The starting design is a nanobody that sits against an archaeal YkgJ family cysteine cluster protein, using both its CDR loops and its framework. All structures and binding outcomes here are predictions, with no experimental measurements behind them.

Target: MNAVARWQRMFRDRDDDWWTAGIQFTCLPDCGRCCDEPEGIVYLSEEDADRLAEHHQLTRAEWLARDARRVPDGSWVLESSRETSTCIYLDEAKRCTVYESKPAQCSAFPFWRENMVSDRSWGKTKRLCPGVDHPDAILVDADTIRLHLVADAHAERGFRESI

Starting nanobody: QVQLQESGGGLVQPGGSLRLSCAASGFDFSLYELYWVRQAPEKGLEWVSTISPKGTTIYYADSVKGRFTVSRDNAKNTLYLQMNSLKPEDAAQYYCAKFAISPSQYSSIYRGQGTQVTVSS

Modelled complex:
């Protein structure tokens, strides 16, 4: 089942979702916890590659060779630090050095299908992300969450172009 | 500062066509994915279409695939939705949408006031 079909069903299951009343969330500007996961995988769209290449003043091919890698199915994913196995763009202060140009999958976090499937999976996400239920959080309504789930599904599709 | 303004809605008969426009300002239009979404009375938002920043990657909801065509003109900062073979179930308020991607607005979407599409026999 492709990613497009999956998120279309998520839009149709409004009354069954535990999060229909919305979720209190804010992204903390000094936080990099979602980037600090050893061996994490961030799939890249063509648009992500072009945006990050432009940010670094490189061509797509030059940027992919420098900061990305291929996984066994041929998909491009963001490279990891050799020392920590965490995101290559996580600096020593635990901040994302490319925050304004980050991949679409990172922009949809914490609103991913696997995080939202149950109260238990969300419980794990709350322990990871201090922005969930933070005192400065705002209500993210169900409609906004559904669009984030669409964005995550599209980012998860990735791309496999040879360079 | 981000502004999105939809237009082009109206009343059509089943099988008819409409072309929606979304005029955008207040951000670098060419750098963002854009979405068409719609909302029928007393329902949540339904995703309709996604178009990549350069217009090279496009997705449609199954319910509109083959009948609707999304496009963008980055020189005019305008997003379009061509709707053909309209059905009663397409009647809704249509919005173009963009995600906010700053720490203070991360959890938000921007959308306009919408434009109404009514399909009646």
């Amino acid at each position: 089942m492709n990613a497009v079909a999956r998120w279309q069903r998520m839009f149709r299951d409004r009354d069954d979702d535990w999060w229909t009343a919305g979720i209190q969330f804010t992204c903390l500007p000094d936080c990099g916890r979602c980037c600090d996961e050893p061996e994490g995988i961030v799939y890249l769209s063509e648009e992500d590659a072009d945006r990050l290449a432009e940010h670094h003043q490189l061509t797509r091919a030059e940027w992919l060779a420098r900061d990305a890698r291929r996984v066994p199915d041929g998909s491009w994913v963001l490279e990891s630090s050799r020392e920590t196995s965490t995101c290559i763009y996580l600096d020593e202060a635990k901040r994302c050095t490319v925050y304004e140009s980050k991949p679409a999958q990172c922009s949809a976090f914490p609103f991913w299908r696997e995080n939202m499937v149950s109260d238990r999976s969300w419980g794990k996400t709350k322990r990871l992300c201090p922005g969930v239920d933070h005192p400065d959080a705002i209500l993210v309504d169900a409609d906004t969450i559904r669009l984030h789930l669409v964005a995550d599904a599209h980012a998860e599709r990735g791309f496999r172009e040879s360079i | 500062q981000v502004q999105l303004q939809e237009s082009g809605g109206g009343l059509v008969q089943p099988g008819g066509s409409l072309r929606l426009s979304c005029a955008a300002s207040g951000f670098d239009f060419s750098l963002y994915e854009l979405y068409w979404v719609r909302q029928a009375p007393e329902k949540g938002l339904e995703w309709v279409s996604t178009i990549s920043p350069k217009g090279t990657t496009i997705y449609y909801a199954d319910s509109v695939k083959g009948r609707f065509t999304v496009s963008r003109d980055n020189a005019k900062n305008t997003l379009y939705l061509q709707m053909n073979s309209l059905k009663p179930e397409d009647a809704a308020q249509y919005y173009c949408a963009k995600f906010a991607i700053s720490p203070s607005q991360y959890s938000s979407i921007y959308r306009g006031q919408g434009t109404q599409v009514t399909v009646s026999s």

Numbering runs sequentially along each chain and follows no antibody scheme. The binder's Tyr35, Phe99 and Ile109 gather around Leu147 on a target helix, while its Trp47, Thr50 and Tyr59 meet target His154 farther along. CDR2 rests on target Glu47, and CDR3 reaches target Cys27 and Tyr99. Each mutant is built on the running best and compared with it.

The first mutant carries Ser107Gly, at a CDR3 serine lying against target Val140. The change is predicted to boost binding and is kept. The glycine backbone hydrogen-bonds to target His148, and binder Trp47 and Ile109 gain contact with target Leu147 and Thr144, respectively. Losing the side chain probably lets the loop settle closer to the helix.

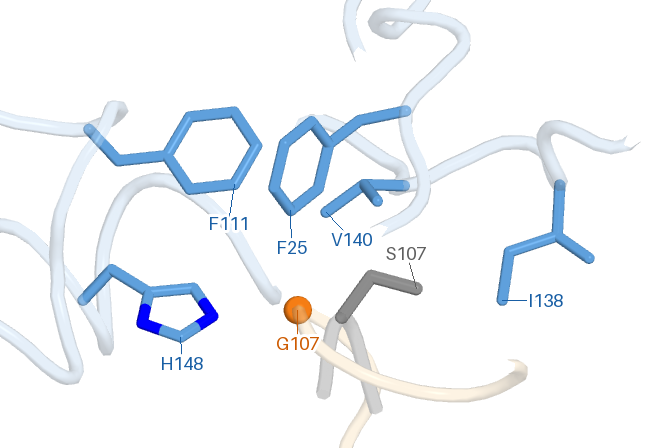
Ser107Gly near target Val140 and His148, with the old side chain gray, the new residue orange and target residues blue. Only one of the repeated predictions is pictured each time, with dashes for its possible hydrogen bonds; some don't hold up in repeat predictions, and the text doesn't count them.

The next mutant combines Lys54Val in CDR2 with Phe99His, Ser108Val and Ile109Tyr in CDR3. Lys54 forms a salt bridge with target Asp50, Phe99 covers target Leu147, His148 and Ala151, Ser108 grazes the surface, and Ile109 meets target Thr144. The modelled interaction gets much weaker. No reliable binding arrangement emerges, so the lost salt bridge and disturbed nonpolar packing are only possible causes.

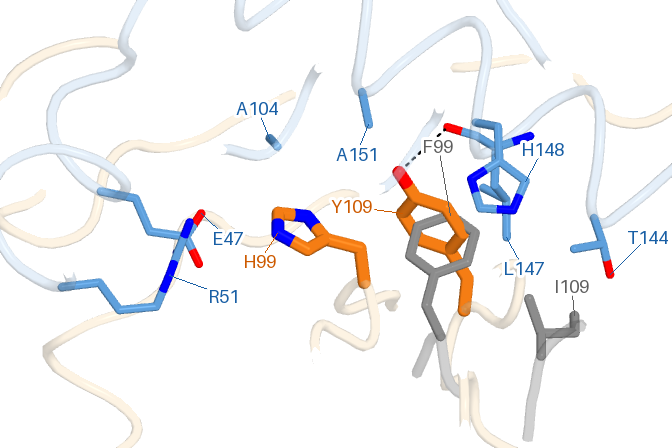
Ile109Tyr and Phe99His near target Thr144, Leu147, His148 and Ala151.

Tyr106Gly and Gly107Trp alter neighbors in CDR3. Tyr106 lies against target Phe25, Cys27 and Lys102 and hydrogen-bonds to the backbone of target Cys106 and Ser107, while Gly107 bonds to target His148. The predicted effect is strongly negative, and the binder cannot be placed with confidence. The pair plausibly empties a filled site while crowding a tight one.

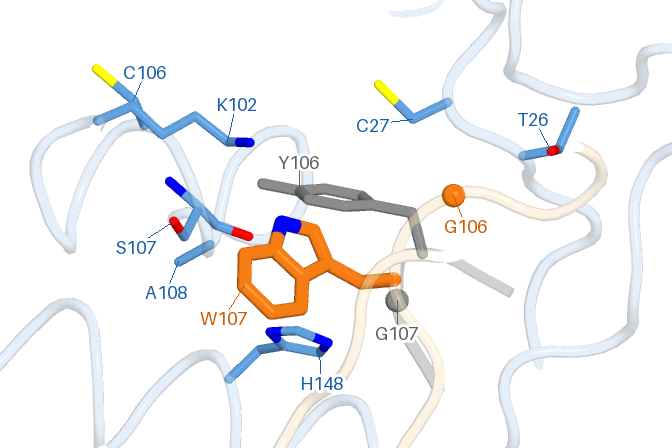
Tyr106Gly and Gly107Trp laid onto the earlier pose, with target Cys27, Lys102 and His148.

Phe99His alone replaces the ring over target Leu147, His148 and Ala151. It is expected to reduce affinity sharply and leaves no dependable pose. A polar imidazole is probably a poor match for this largely nonpolar patch.

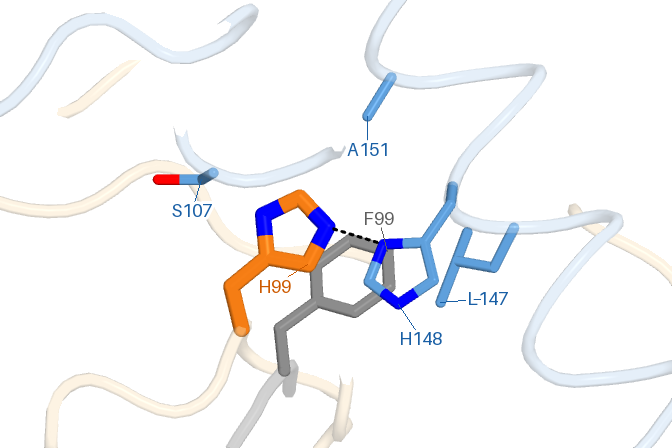
Phe99His beside target Leu147, His148 and Ala151.

Phe99Met offers the same patch a flexible, nonpolar side chain. This is predicted to diminish binding greatly, again with no settled placement. Hydrophobicity alone seems insufficient here, and shape or rigidity may also count.

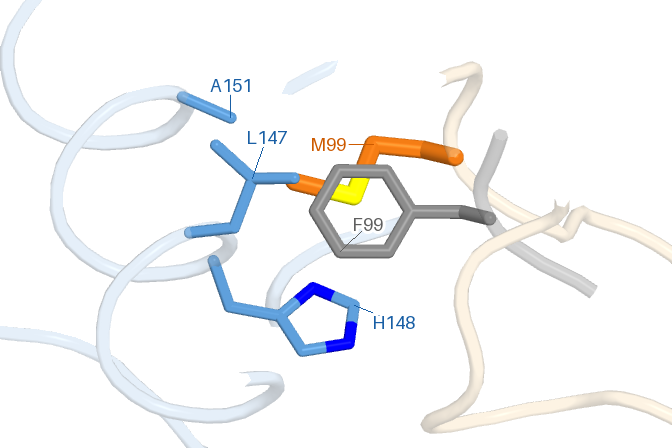
Phe99Met beside target Leu147, His148 and Ala151.

Thr50His and Tyr59Leu in CDR2 come with Tyr106Met and Ser108Tyr in CDR3. Thr50 and Tyr59 share target His154, with Tyr59 also reaching target Trp7 and Arg157. Tyr106 occupies the site by target Phe25 and Cys27, and Ser108 brushes target Ile138. The modelled interaction becomes far weaker, and its geometry is uncertain. The loss cannot be assigned to any one change.

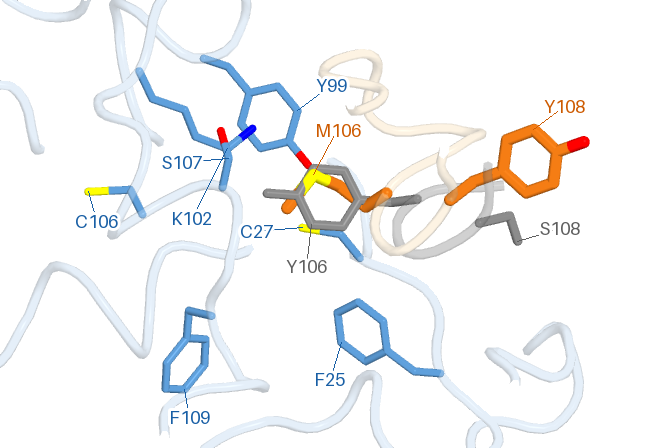
Tyr106Met and Ser108Tyr near target Phe25, Cys27 and Lys102.

Thr50Ala trims a CDR2 side chain that rests on target His154. The predicted effect is strongly negative, with no trustworthy pose. Threonine's branched shape or hydroxyl may be needed to support that histidine or the surrounding binder residues.

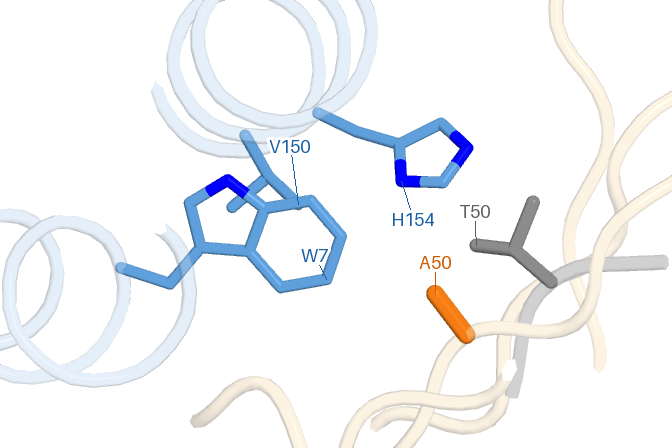
Thr50Ala with target Trp7, Val150 and His154.

Tyr59Met and Gln105Met replace the tyrosine on target Trp7, His154 and Arg157 and a CDR3 glutamine that skims target Ile138. Together they are expected to reduce affinity. Met105 now sits against Ile138, but Met59 loses Trp7. A flexible chain may cover the histidine and arginine less well than a flat ring.

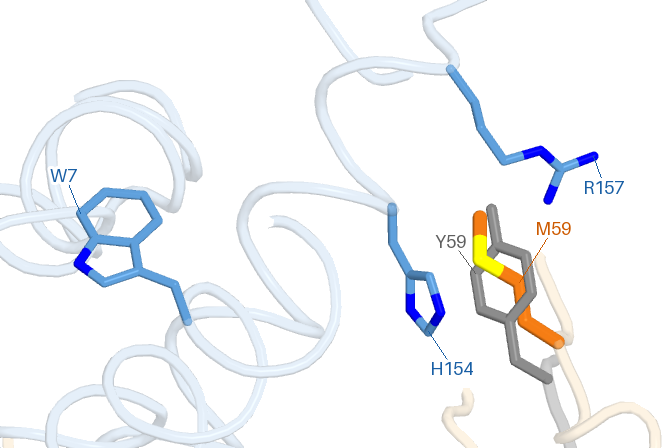
Tyr59Met with target Trp7, His154 and Arg157.

Tyr106Gln and Ile109Met change the tyrosine beside target Phe25, Cys27 and Lys102 and the isoleucine on target Thr144. The modelled interaction gets stronger, and this mutant becomes the running best. Gln106 still touches Cys27 and hydrogen-bonds to Lys102 and the backbone of target Ser107, while Met109 spans Thr144 and target Leu147. Position 106 apparently can do without a ring if it offers hydrogen bonds, though either change could supply the gain.

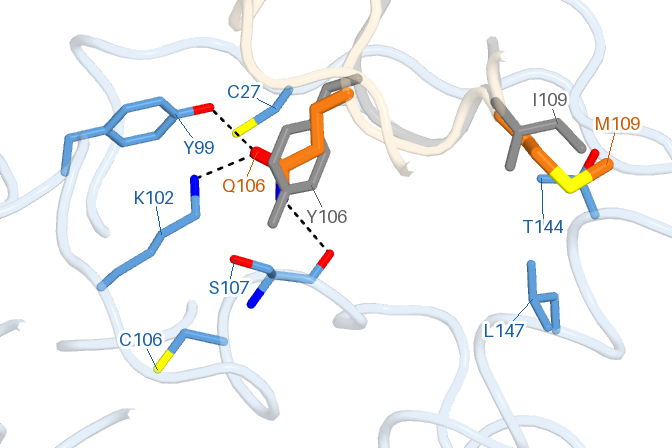
Tyr106Gln and Ile109Met with target Cys27, Lys102, Ser107, Thr144 and Leu147.

Tyr59His and Gln105Tyr revisit the tyrosine on target His154 and Arg157 and the glutamine near target Ile138. They are predicted to diminish binding severely, and no clear pose remains. Every mutant lacking Tyr59 has fared worse, which suggests that it matters, although it is never changed alone.

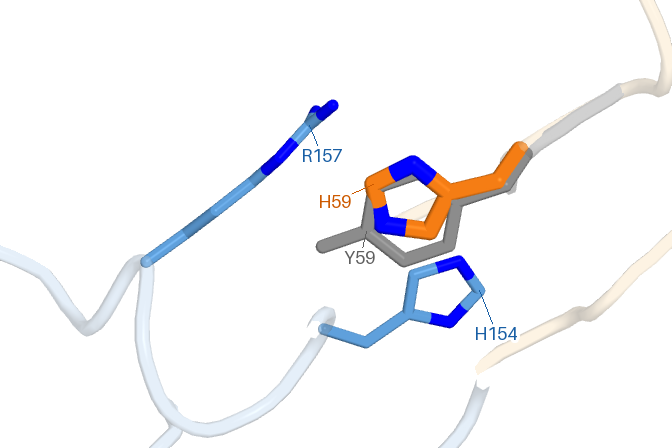
Tyr59His with target His154 and Arg157.

Phe99Leu puts a branched aliphatic group in place of the ring on target Leu147, His148 and Ala151. The predicted effect is positive, and the change is carried forward. Leu99 holds Leu147 and His148. Binder Gln106 gains a hydrogen bond to the backbone of target Cys106, while binder Thr57 loses one to target Glu47. Less polar than histidine, less flexible than methionine and smaller than phenylalanine, leucine may fit this patch more snugly.

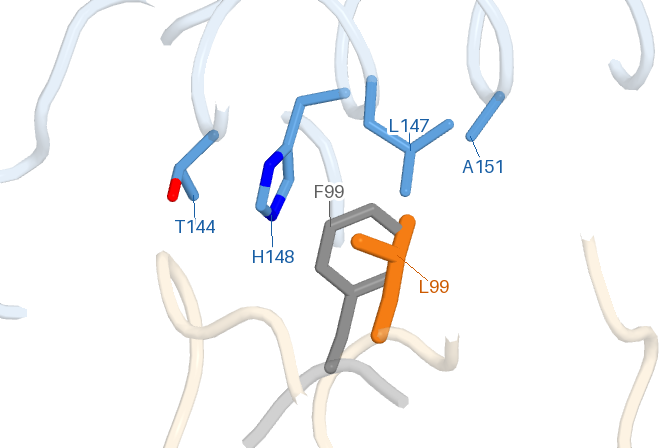
Phe99Leu with target Thr144, Leu147, His148 and Ala151.

Pro53Ser and Ser102Gly change a CDR2 proline on target Glu47 and a CDR3 serine at the edge of target Glu100. Predicted binding is essentially unchanged, so the running best stands. Ser53 keeps the Glu47 contact, and the Gly102 backbone bonds to target Ser107. CDR1 gains packing on target Asp50 and Arg51, perhaps offset by binder Asp28 approaching the like-charged target Glu54.

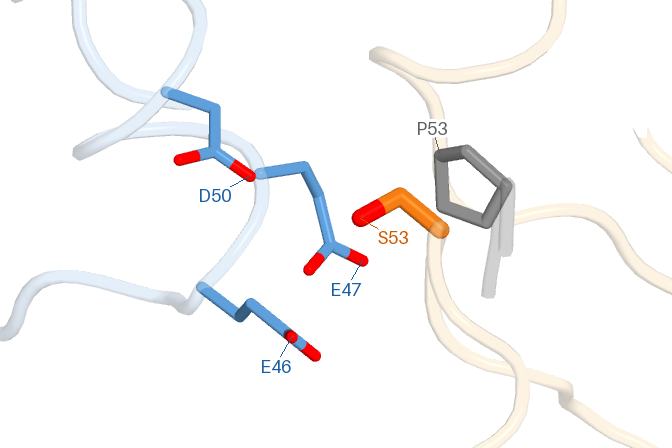
Pro53Ser with target Glu46, Glu47 and Asp50.

Pro53Ser returns alongside Lys54Gly, Pro103Arg and Ser108Arg. Pro53 touches target Glu47, and Lys54 pairs with target Asp50 but lies near target Arg60. Pro103 rests on target Tyr99, Glu100 and Lys102, and Ser108 grazes target Thr144 and His148. The combination is expected to enhance affinity, and all four changes are kept.

Arg103 lies along target Cys27 and Tyr99 and hydrogen-bonds to the backbone of target Leu28 and Cys31. Arg108 bonds to the backbone of target Phe25 and leans on target Ile138. Ser53 stays on Glu47, Gly54 makes no lasting contact, and binder Leu31 engages target Asp50 and Arg51. Arginine's reach toward backbone carbonyls is a plausible source of the gain, but no change is isolated.

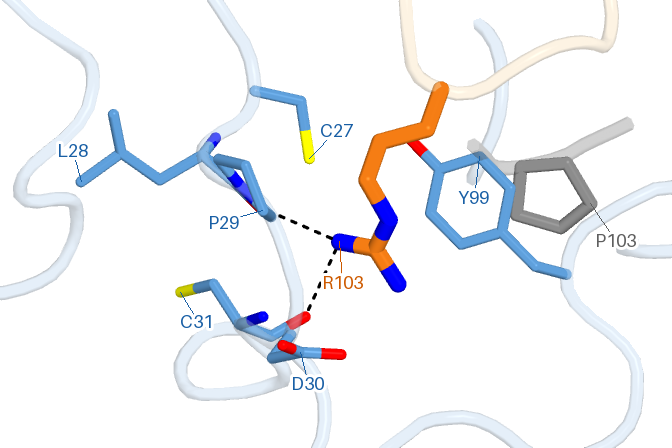
Pro103Arg, with the old binder laid onto the new pose, near target Cys27, Leu28, Cys31 and Tyr99.

Tyr32Asp and Glu33Asp in CDR1 accompany Ile101Ser and Arg103Ser. Tyr32 lies on target Arg51, Glu33 is close to target Glu47, the Ile101 backbone bonds to target Lys102, and Arg103 holds the target's Cys27 loop. The modelled interaction gets weaker. Neither aspartate finds a steady partner, Ser101 only brushes Lys102, and Ser103 makes a backbone bond to target Tyr99 but loses the loop. The shorter side chains probably give up too much reach.

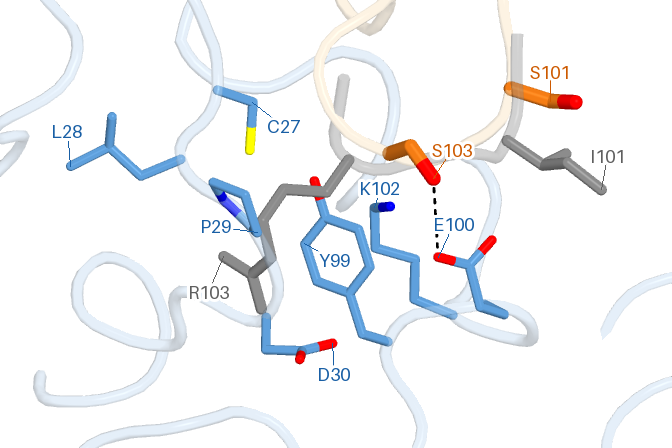
Arg103Ser and Ile101Ser with target Cys27, Leu28, Tyr99 and Lys102.

Arg103Val and Gln106Val replace the arginine on that loop and a glutamine now hydrogen-bonded to target Tyr99, Lys102 and nearby backbone. The predicted effect is strongly negative. Val103 hardly reaches the target, and Val106 retains only packing against target Phe25 and Cys27. Valine side chains cannot hydrogen-bond, which likely outweighs new bonds between CDR2 and target Glu46.

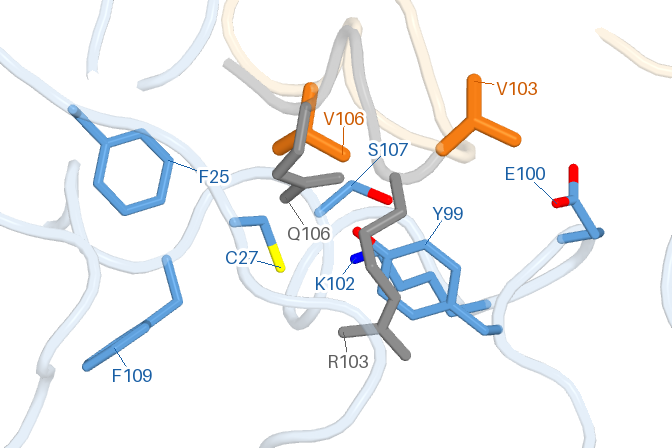
Gln106Val and Arg103Val with target Phe25, Cys27, Tyr99 and Lys102.

Thr56Ser and Ser102Gly alter light contacts, the first with target Glu46 and the second with target Tyr99 and Glu100. This mutant is predicted to diminish binding. Ser56 gains a hydrogen bond to Glu46, but binder Tyr35 and Leu99 leave target Ala151, and binder Ile101 loses its bond to target Lys102. The binder may shift slightly, though the cause is unclear, since Ser102Gly also appears in the earlier neutral mutant.

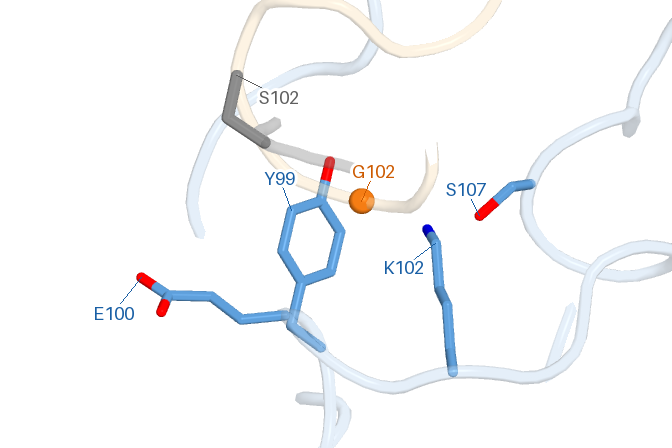
Ser102Gly with target Tyr99, Glu100, Lys102 and Ser107.

Ser52Thr and Arg103Lys change a CDR2 serine that skims target Glu47 and the arginine on the target's Cys27 loop. They are expected to reduce affinity. Thr52 presses on Glu47 and Lys103 preserves the arginine's partners, so the local contacts do not explain the result. Binder Leu31 loses its hold on target Asp50 and Arg51, which may contribute.

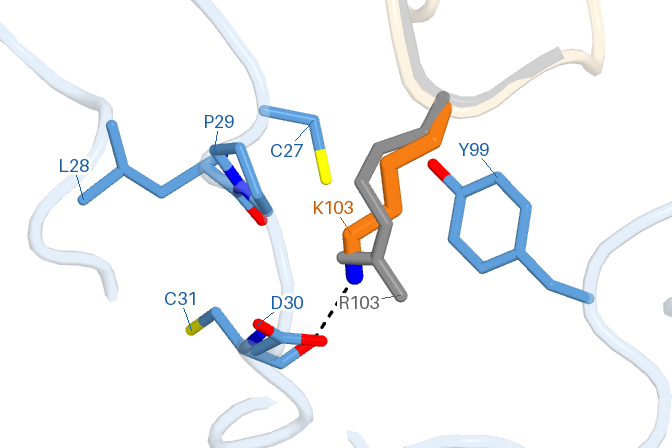
Arg103Lys with target Cys27, Leu28, Pro29, Cys31 and Tyr99.

The best design overall carries Pro53Ser, Lys54Gly, Phe99Leu, Pro103Arg, Tyr106Gln, Ser107Gly, Ser108Arg and Ile109Met. Its predicted binding is far better than the starting design's, and its interface is modelled with confidence.

Final nanobody: QVQLQESGGGLVQPGGSLRLSCAASGFDFSLYELYWVRQAPEKGLEWVSTISSGGTTIYYADSVKGRFTVSRDNAKNTLYLQMNSLKPEDAAQYYCAKLAISRSQQGRMYRGQGTQVTVSS

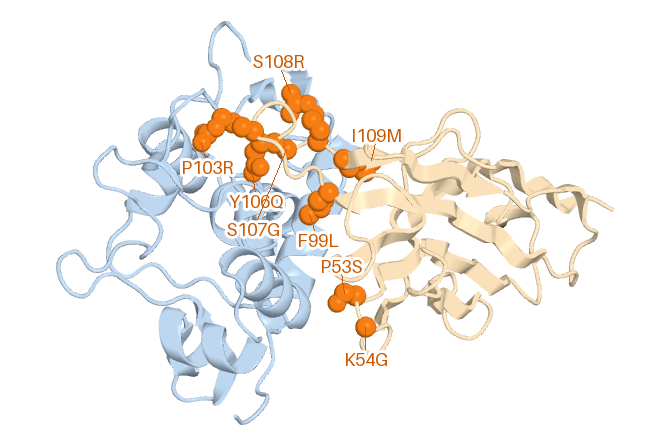
The final complex, with the target pale blue, the binder pale orange and side chains that differ from the start as orange spheres.

The predictions favor a binder that covers the target helix around Leu147 and Ala151 with well-fitted nonpolar groups, supplied here by binder Tyr35, Val37, Leu99 and Met109. Binder position 99 prefers leucine to phenylalanine and tolerates neither histidine nor methionine, while position 107 does better as glycine than serine. Around target His154, the models support keeping binder Thr50 and, less certainly, Tyr59, alongside the unvaried Trp47.

Near the target's Cys27 loop and Lys102, the predictions favor long, hydrogen-bonding side chains that reach target backbone: binder Arg103, Gln106 and Arg108, each introduced together with other changes. They argue against short replacements at 103 and 106, and against trading these central contacts for new hydrogen bonds to target Glu46 or Glu47.